The starting design was a 67-residue minibinder that laid two helices against a leucine-rich repeat protein from Paenibacillus. All structures and binding outcomes here were computed, and none came from an assay.

Target: MRIIPFHTAPTGDAYRSLIDELIDKTARFFLVDRRQGGGDTPVEVARVFERLKPYLIERCTTEEMMMRTRAFYTEGIYYIYECTPASGQILKEEADGFLDWLYPSLPEDLCFLNEDGSDYLFTEAHEDGCGMRITEQEARDLMKRIPGLMFVMERFPS

Starting binder: HRIDLSKEQLKQAFKLYREARRRLFKIQKAAFDGEDTGLSPEQYEVLIEQAEKVVRELEDIIDRAKQ

In silico complex, binder last:
């Protein structure tokens, strides 16, 4: 199991197809409200959280997430959601790519979690980063099923 | 197995982890794109392995601090 970056974060049809795979393969995803506890949530961010509310499992502070995951350190309120076809459809409708999840236009740093709380797919929207914790074989299989995915896999064997 | 870190030390460990992961990705993409940096493929392999080791060490520190 390695951390394999995308050369370019998926957009369009590739984004939507990968959301379907992630929803099928994982139980939870999160989005971050970066208001840092002090300000009002932007209107468009609040609207997205309202659409996702039926799937909300819990809200966590940054400190709570630091104890439960290795995903990211970004200050904010983490909204953890159940992966379902319906919540996945909302993710596909609200954005055209993984890096679109950028505060204050949208909630930030979409991340799909493994059962142990490690990141399966993560984004760093401010840093143009997107990648997955998967095997090289899984990455090859995904690229065969989803045209437009490009993993960076020219690495020495480990 | 457990490492005692203060909240500030744990925050710092996460910052270093994210920076290490971003550095790893930059090196991997440069090698993939075949950028003319004067580095051989073998030199890229060494840099990638070293950067991966740093990422794994930081993941281990973070995991031990949470046990």
């Amino acid at each position: 199991m390695r951390i394999i970056p995308f050369h370019t974060a998926p957009t369009g049809d590739a984004y939507r197809s990968l959301i379907d795979e992630l929803i099928d393969k994982t139980a939870r995803f999160f989005l971050v409200d970066r208001r840092q506890g002090g300000g009002d949530t932007p209107v468009e961010v609040a609207r997205v959280f309202e659409r996702l509310k039926p799937y909300l499992i819990e809200r966590c502070t940054t400190e709570e997430m630091m104890m439960r995951t290795r995903a990211f350190y970004t200050e904010g309120i983490y909204y953890i959601y159940e992966c379902t076809p319906a919540s996945g459809q909302i993710l596909k409708e609200e954005a055209d790519g993984f890096l679109d999840w950028l505060y204050p236009s949208l909630p930030e740093d979409l991340c799909f979690l493994n059962e142990d709380g490690s990141d399966y797919l993560f984004t760093e929207a401010h840093e143009d980063g997107c990648g997955m914790r998967i095997t090289e074989q899984e990455a090859r299989d995904l690229m065969k099923r989803i045209p437009g995915l490009m993993f960076v896999m020219e690495r020495f064997p480990s | 197995h457990r490492i005692d870190l203060s909240k500030e030390q744990l925050k710092q460990a996460f910052k270093l982890y994210r920076e290490a992961r971003r550095r790893l990705f930059k090196i991997q993409k440069a090698a993939f794109d075949g950028e003319d940096t004067g580095l051989s493929p073998e030199q890229y392999e060494v840099l990638i392995e070293q950067a991966e080791k740093v990422v794994r060490e930081l993941e281990d520190i973070i995991d031990r601090a949470k046990q």

Helix 1 made most of the contacts, placing Phe14, Phe25 and Phe32 on largely hydrophobic patches while its Arg21 and Arg22 paired with target Asp119 and Glu124. Along helix 2, Glu52, Glu59 and Asp63 met target arginines.

## Step 1: Glu49→Ala

Binder Glu49, on helix 2, had no lasting contact with the target. For the Glu49→Ala variant, the interface was predicted to bind about as before, and the starting design stayed. Alanine made no contact either, and binder Ile48 left target Phe156 at no apparent cost.

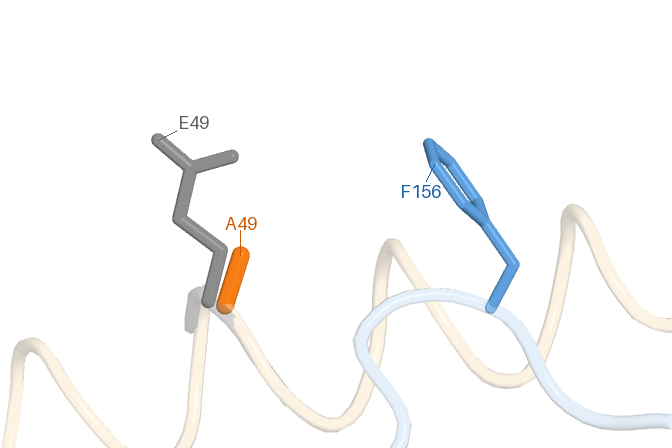
Glu49→Ala and target Phe156, with the old side chain gray, the new one orange and the target blue. These views use one predicted model apiece and draw its polar contacts as dashes; the discussion ignores those that don't recur across predictions.

## Step 2: Phe14→Arg/Gln28→Leu/Phe32→Glu

On helix 1, Phe14 had touched target Met66 and Arg70, Gln28 target Pro5, and Phe32 target His7, Met150 and Val152. In this variant, modelled recognition was far poorer. Arg14 gained backbone hydrogen bonds and Leu28 kept its contact, while Glu32 hydrogen-bonded to target His7 and Met153 but lost Met150. A charge on that greasy patch may have been costly, though no substitution was isolated.

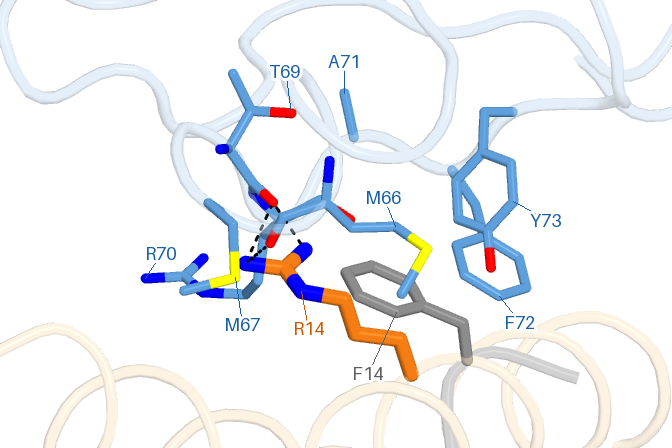
Phe14→Arg with target Met66, Thr69, Arg70 and Phe72.

## Step 3: Arg18→Met/Glu45→Arg

Arg18, on helix 1, had lain against target Tyr73 and hydrogen-bonded to its backbone; Glu45, on helix 2, had touched target Phe156. With both replaced, affinity was expected to increase, and this became the best design so far. Met18 nestled against target Phe72 and Tyr73, while Arg45 only grazed the surface. Methionine suits aromatic neighbours, but either substitution could have been responsible.

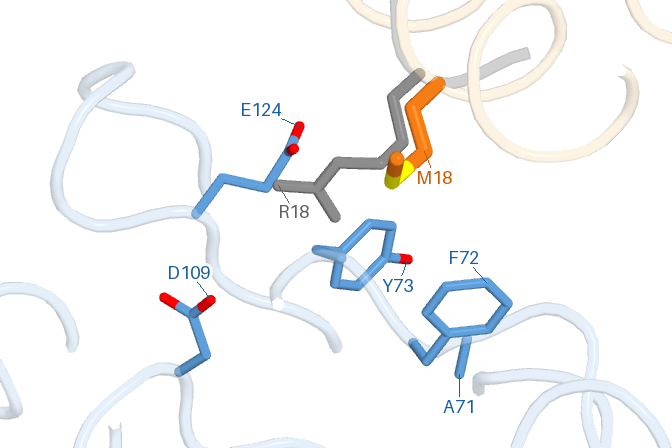
Arg18→Met with target Phe72 and Tyr73.

## Step 4: Lys29→Ala/Arg45→Val

Lys29, on helix 1, had brushed the target around His7 and Asp128, and Arg45 around Phe156. Given these substitutions, the variant was expected to fall short of the best design so far. Ala29 made no steady contact, and Val45 just reached target Arg155. Such faint contacts explain little, although the lost positive charges may have mattered.

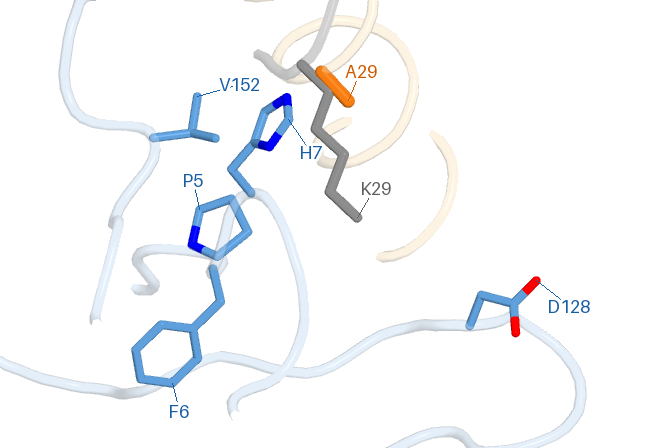
Lys29→Ala with target Pro5, His7 and Asp128.

## Step 5: Glu42→Val

Glu42, early in helix 2, had no persistent target partner. The predicted consequence of Glu42→Val was roughly preserved binding, and it was not carried forward. Valine also stayed clear of the target, which probably explains the indifference.

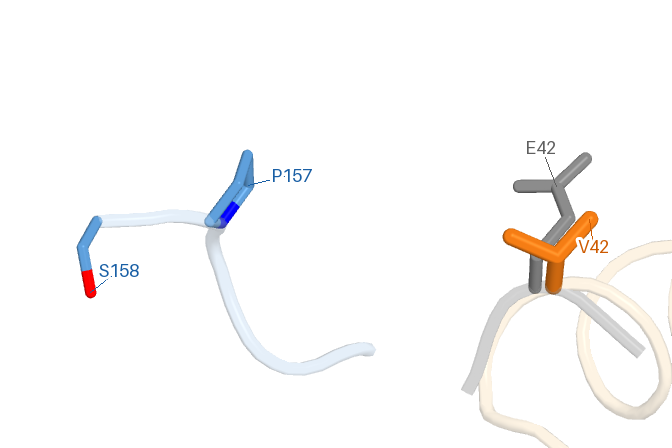
Glu42→Val with target Pro157 and Ser158.

## Step 6: Lys29→Glu/Phe32→Met/Glu49→Gln

Binder Phe32 had covered target His7, Met150 and Val152, while binder Lys29 and Glu49 made only glancing contacts. The sequence containing these substitutions was predicted to bind far more loosely. It could not be placed reliably on the target, leaving no contacts from which to assign blame.

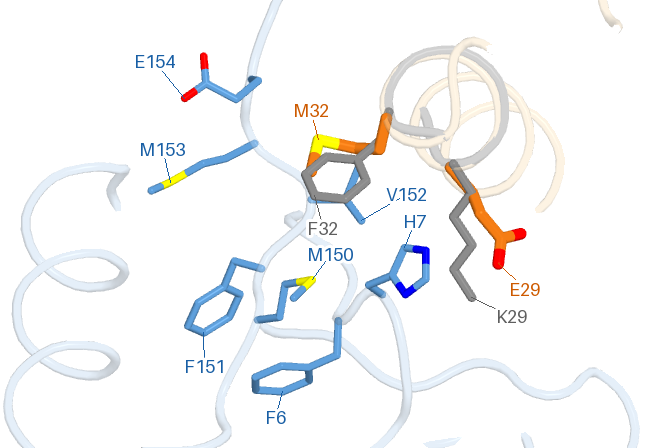
Phe32→Met and Lys29→Glu overlaid on the earlier pose, with target His7, Met150 and Val152.

## Step 7: Lys29→Glu/Glu59→His

Binder Lys29 had lain near target Asp128, and Glu59 had touched target Arg70 and formed a salt bridge with Arg133. For this variant, the interface was computed to bind far worse. No dependable arrangement emerged. Repulsion from the aspartate and loss of the salt bridge are both plausible causes.

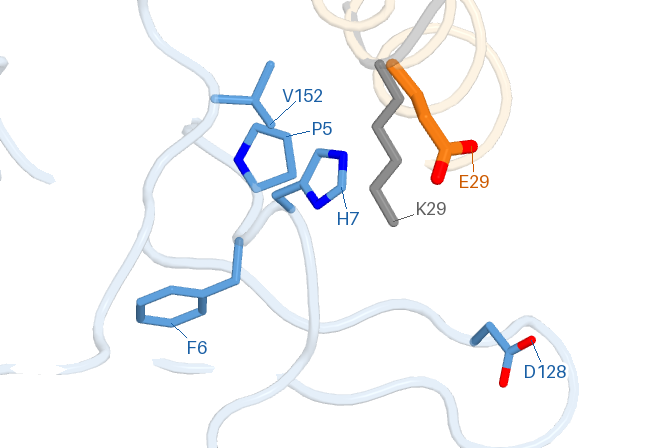
Lys29→Glu overlaid on the earlier pose, with target His7 and Asp128.

## Step 8: Leu10→Trp/Gln28→Trp/Ile62→Ala

On helix 1, Leu10 had rested on target Met66 and Gln28 on target Pro5; Ile62, on helix 2, had no steady target contact. Predicted recognition was much poorer in this variant. Its position on the target was uncertain, so crowding by the bulky tryptophans is only a guess.

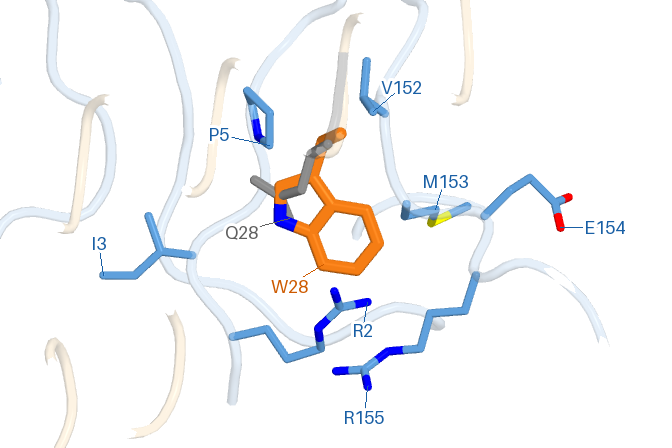
Gln28→Trp overlaid on the earlier pose, with target Ile3, Pro5 and Val152.

## Step 9: Arg23→Ile/Tyr44→Leu/Lys66→Leu

Arg23, on helix 1, had no regular target partner. On helix 2, Tyr44 had touched target Phe156, while Lys66 lay against target Met67 and hydrogen-bonded to the backbone of Met66 and Thr69. With all three replaced, affinity was expected to drop sharply. No trustworthy complex resulted, so the cause remained open.

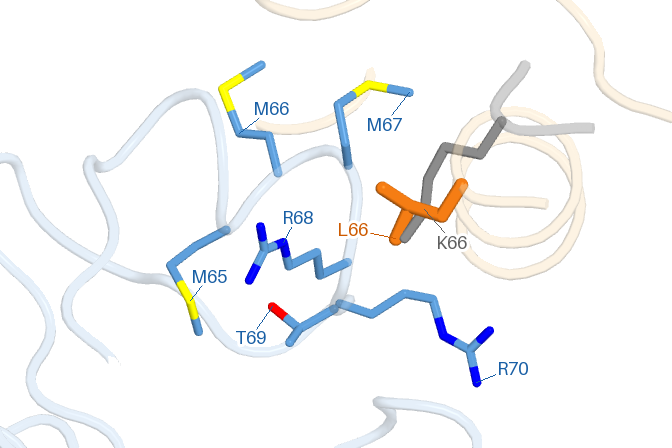
Lys66→Leu overlaid on the earlier pose, with target Met66, Met67 and Thr69.

## Step 10: Phe32→Leu

The binder's Phe32 ring had spanned target His7, Met150 and Val152. Given leucine alone, predicted binding fell short of the best design so far. Leu32 traded target Met150 for Arg155, and binder Glu52 came close to the like-charged target Glu154. Hydrophobicity alone seemed insufficient, and the patch probably prefers a broad ring.

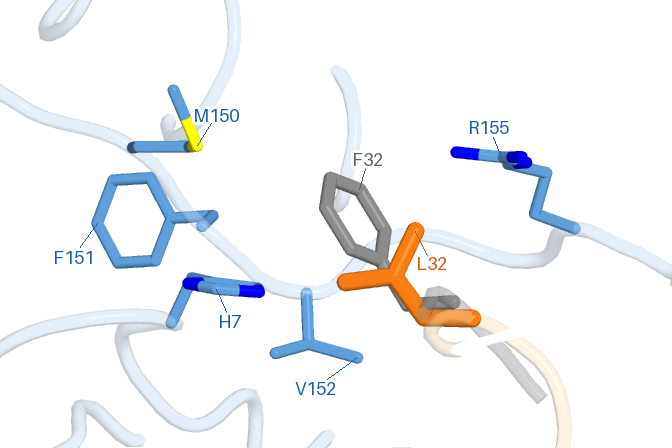
Phe32→Leu with target His7, Met150, Val152 and Arg155.

## Step 11: Phe25→Met

Binder Phe25 had sat against target Ile3, Ile4, Pro5, Phe122 and Gly131. The computed consequence of Phe25→Met was strengthened binding, making this the best design so far. Met25 kept target Ile3, Pro5 and Phe122, and binder Arg21 gained a salt bridge to target Glu124. A long, flexible side chain may have fitted more comfortably despite touching less.

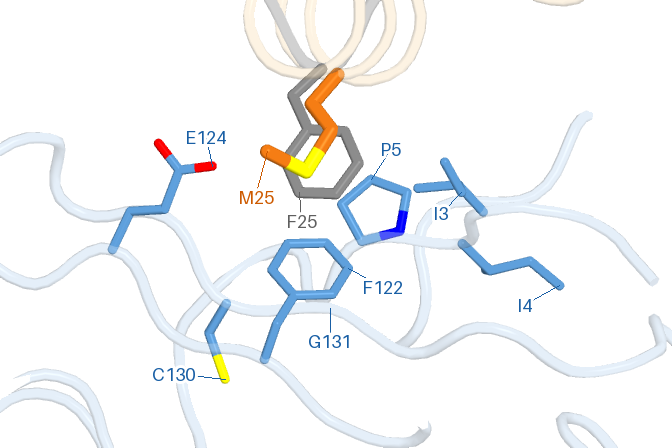
Phe25→Met with target Ile3, Pro5, Phe122 and Glu124.

## Step 12: Lys66→Leu

Binder Lys66 had touched target Met67 and hydrogen-bonded to the nearby backbone. The sequence containing Lys66→Leu bound about as tightly in the prediction and was not kept. Leucine retained only the packing, suggesting that the hydrogen bonds were dispensable and that this substitution alone did not explain step 9.

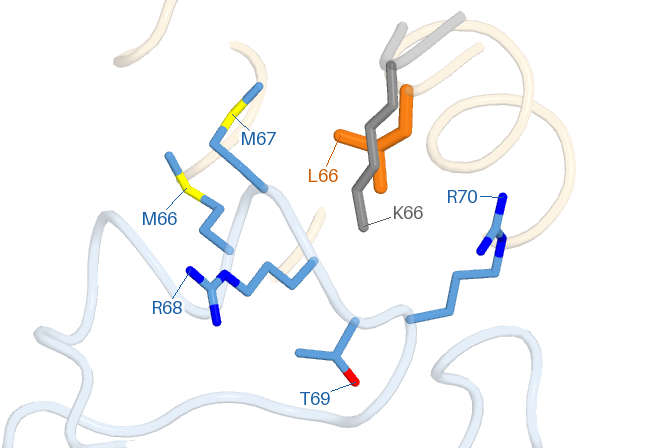
Lys66→Leu with target Met66, Met67 and Thr69.

## Step 13: Phe14→His

Binder Phe14 had leaned on target Met66, Arg70 and Tyr73. For the histidine variant, the modelled interface bound much the same, so phenylalanine stayed. His14 touched target Met66 and Phe72 and hydrogen-bonded to the Met66 backbone, while binder Tyr17 lost its bond to target Arg133. Gains and losses may have cancelled.

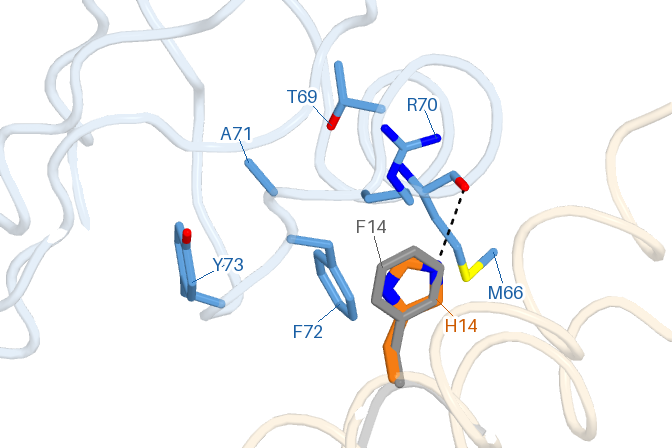
Phe14→His with target Met66, Arg70, Phe72 and Tyr73.

## Step 14: Gln28→Met/Lys53→Arg/Lys66→Leu

Binder Gln28 and Lys66 had touched target Pro5 and Met67 respectively, each also bonding to target backbone; Lys53, on helix 2, had no steady contact. Predicted recognition was essentially intact, and the variant was set aside. Met28 and Leu66 kept the packing, which apparently sufficed, and Arg53 stayed free. Binder Arg21 lost its bridge to target Glu124.

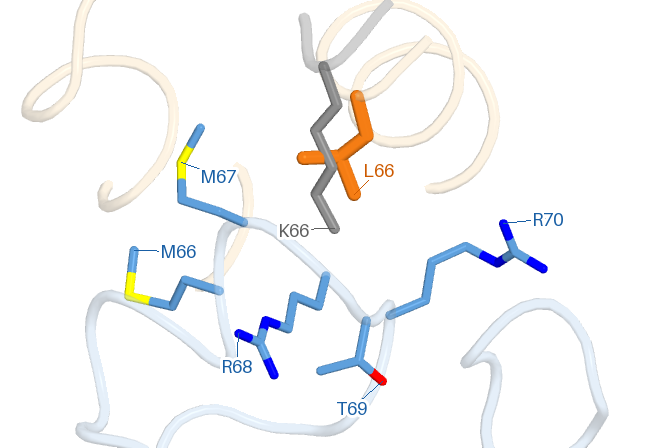
Lys66→Leu with the target stretch from Met66 to Arg70.

## Step 15: Asp63→Glu

Binder Asp63 had lain against target Arg70 in a salt bridge. With glutamate there, affinity was expected to stay roughly put, and aspartate remained. The longer acid kept the bridge, so charge probably mattered more than reach.

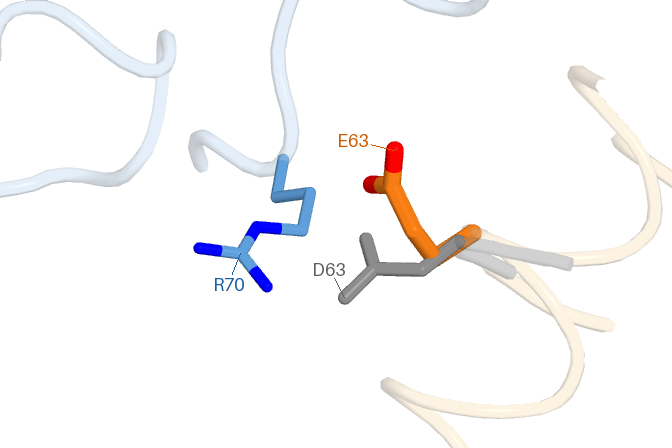
Asp63→Glu with target Arg70.

## Step 16: Arg22→Glu/Lys29→Tyr

Binder Arg22 had paired with target Glu124 and touched Glu127, while binder Lys29 skimmed the surface. Given this pair, the variant was expected to bind less well than the best design so far. Tyr29 settled against target Pro5, Phe6, His7 and Val152, but Glu22 now faced both target glutamates. Repulsion plausibly outweighed the added packing.

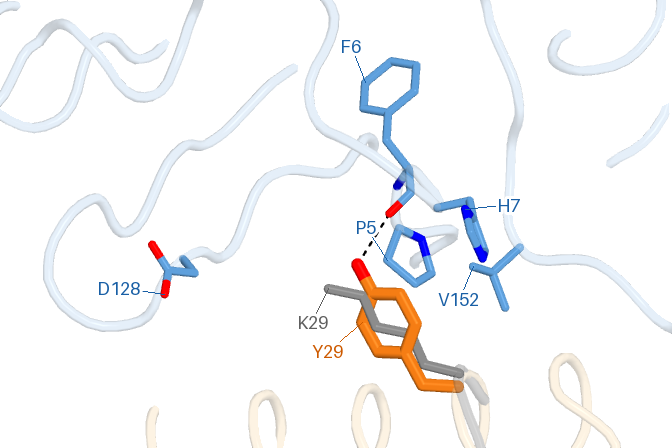
Lys29→Tyr with target Pro5, Phe6, His7 and Val152.

## Step 17: Glu52→Val

Binder Glu52, originally paired with target Arg155, by now formed a salt bridge with target Arg2. The predicted consequence of Glu52→Val was weakened binding. Valine made no lasting contact, pointing to the lost charge pair as the likely cause.

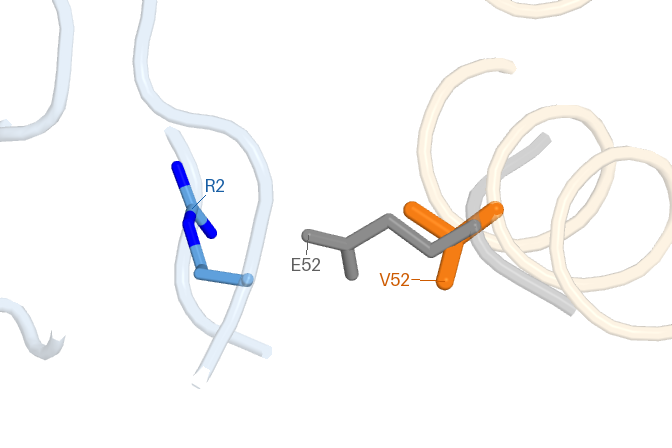
Glu52→Val with target Arg2.

## Step 18: Lys11→Phe/Met25→Val/Phe32→Glu

On helix 1, Lys11 had touched target Met66, while Met25 and Phe32 occupied their hydrophobic patches. The sequence containing these substitutions was computed to bind far more loosely. Phe11 added target Phe72, but Val25 lost target Ile3 and Phe122, and Glu32 again lost target Met150. Uncovering both patches probably did the damage.

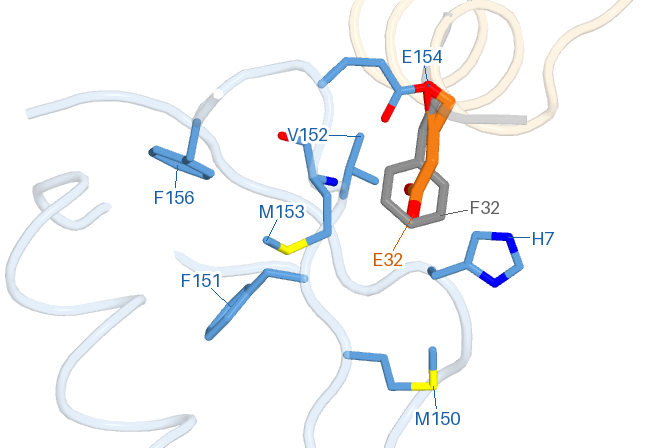
Phe32→Glu with target His7, Met150, Val152 and Glu154.

## Step 19: Phe14→His/Met18→Arg/Lys66→Ile

Binder Phe14 had touched target Met66, Arg70 and Tyr73, Met18 target Phe72, and Lys66 target Met67 and the adjoining backbone. For this variant, the interface was predicted to bind better, and it became the best design so far. His14 hydrogen-bonded to the backbone of target Met66, and the restored Arg18 to that of target Phe72 and Tyr73. Ile66 lay along target Met67, Arg68 and Thr69. Histidine alone had been neutral, so the substitutions may have cooperated, but their shares cannot be separated.

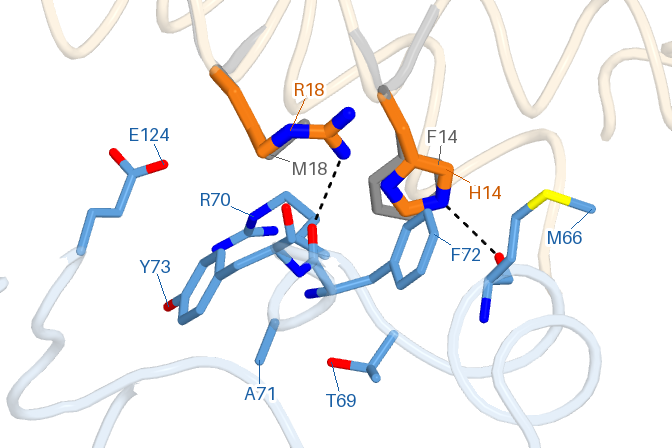
Phe14→His and Met18→Arg with target Met66, Arg70, Phe72 and Tyr73.

## The final design and what the target wants

The overall best came from step 19 and was predicted to bind far better than the start. Its net substitutions were Phe14→His/Phe25→Met/Glu45→Arg/Lys66→Ile.

Final binder: HRIDLSKEQLKQAHKLYREARRRLMKIQKAAFDGEDTGLSPEQYRVLIEQAEKVVRELEDIIDRAIQ

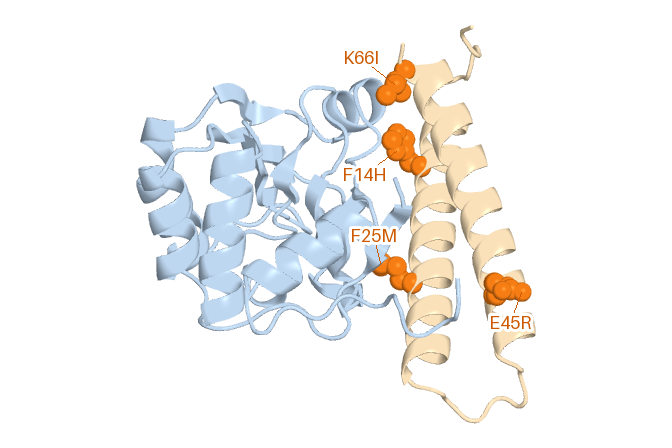
The final complex, with the target pale blue, the binder pale orange and side chains differing from the start as orange spheres.

The predictions favored hydrophobic side chains of the appropriate shape on helix 1: phenylalanine over leucine at 32, against target His7, Met150 and Val152, and methionine over phenylalanine at 25, against target Ile3, Pro5 and Phe122. Along target Met66 to Tyr73, they favored binder His14, Arg18 and Ile66 as a set, combining backbone hydrogen bonds with packing.

They also favored complementary charges, with binder arginines at 21 and 22 facing target Asp119 and Glu124, and binder acids at 52, 59 and 63 facing target Arg2, Arg133 and Arg70. Of these charges, only the one at 52 was removed on its own. Substitutions at binder positions 42 and 49 offered little by themselves.

The clearest things to avoid were losing the ring at binder position 32 and the acid at 52. Glutamate at 22, 29 or 32 and a short side chain at 25 also went with weaker predicted binding, though always alongside other substitutions.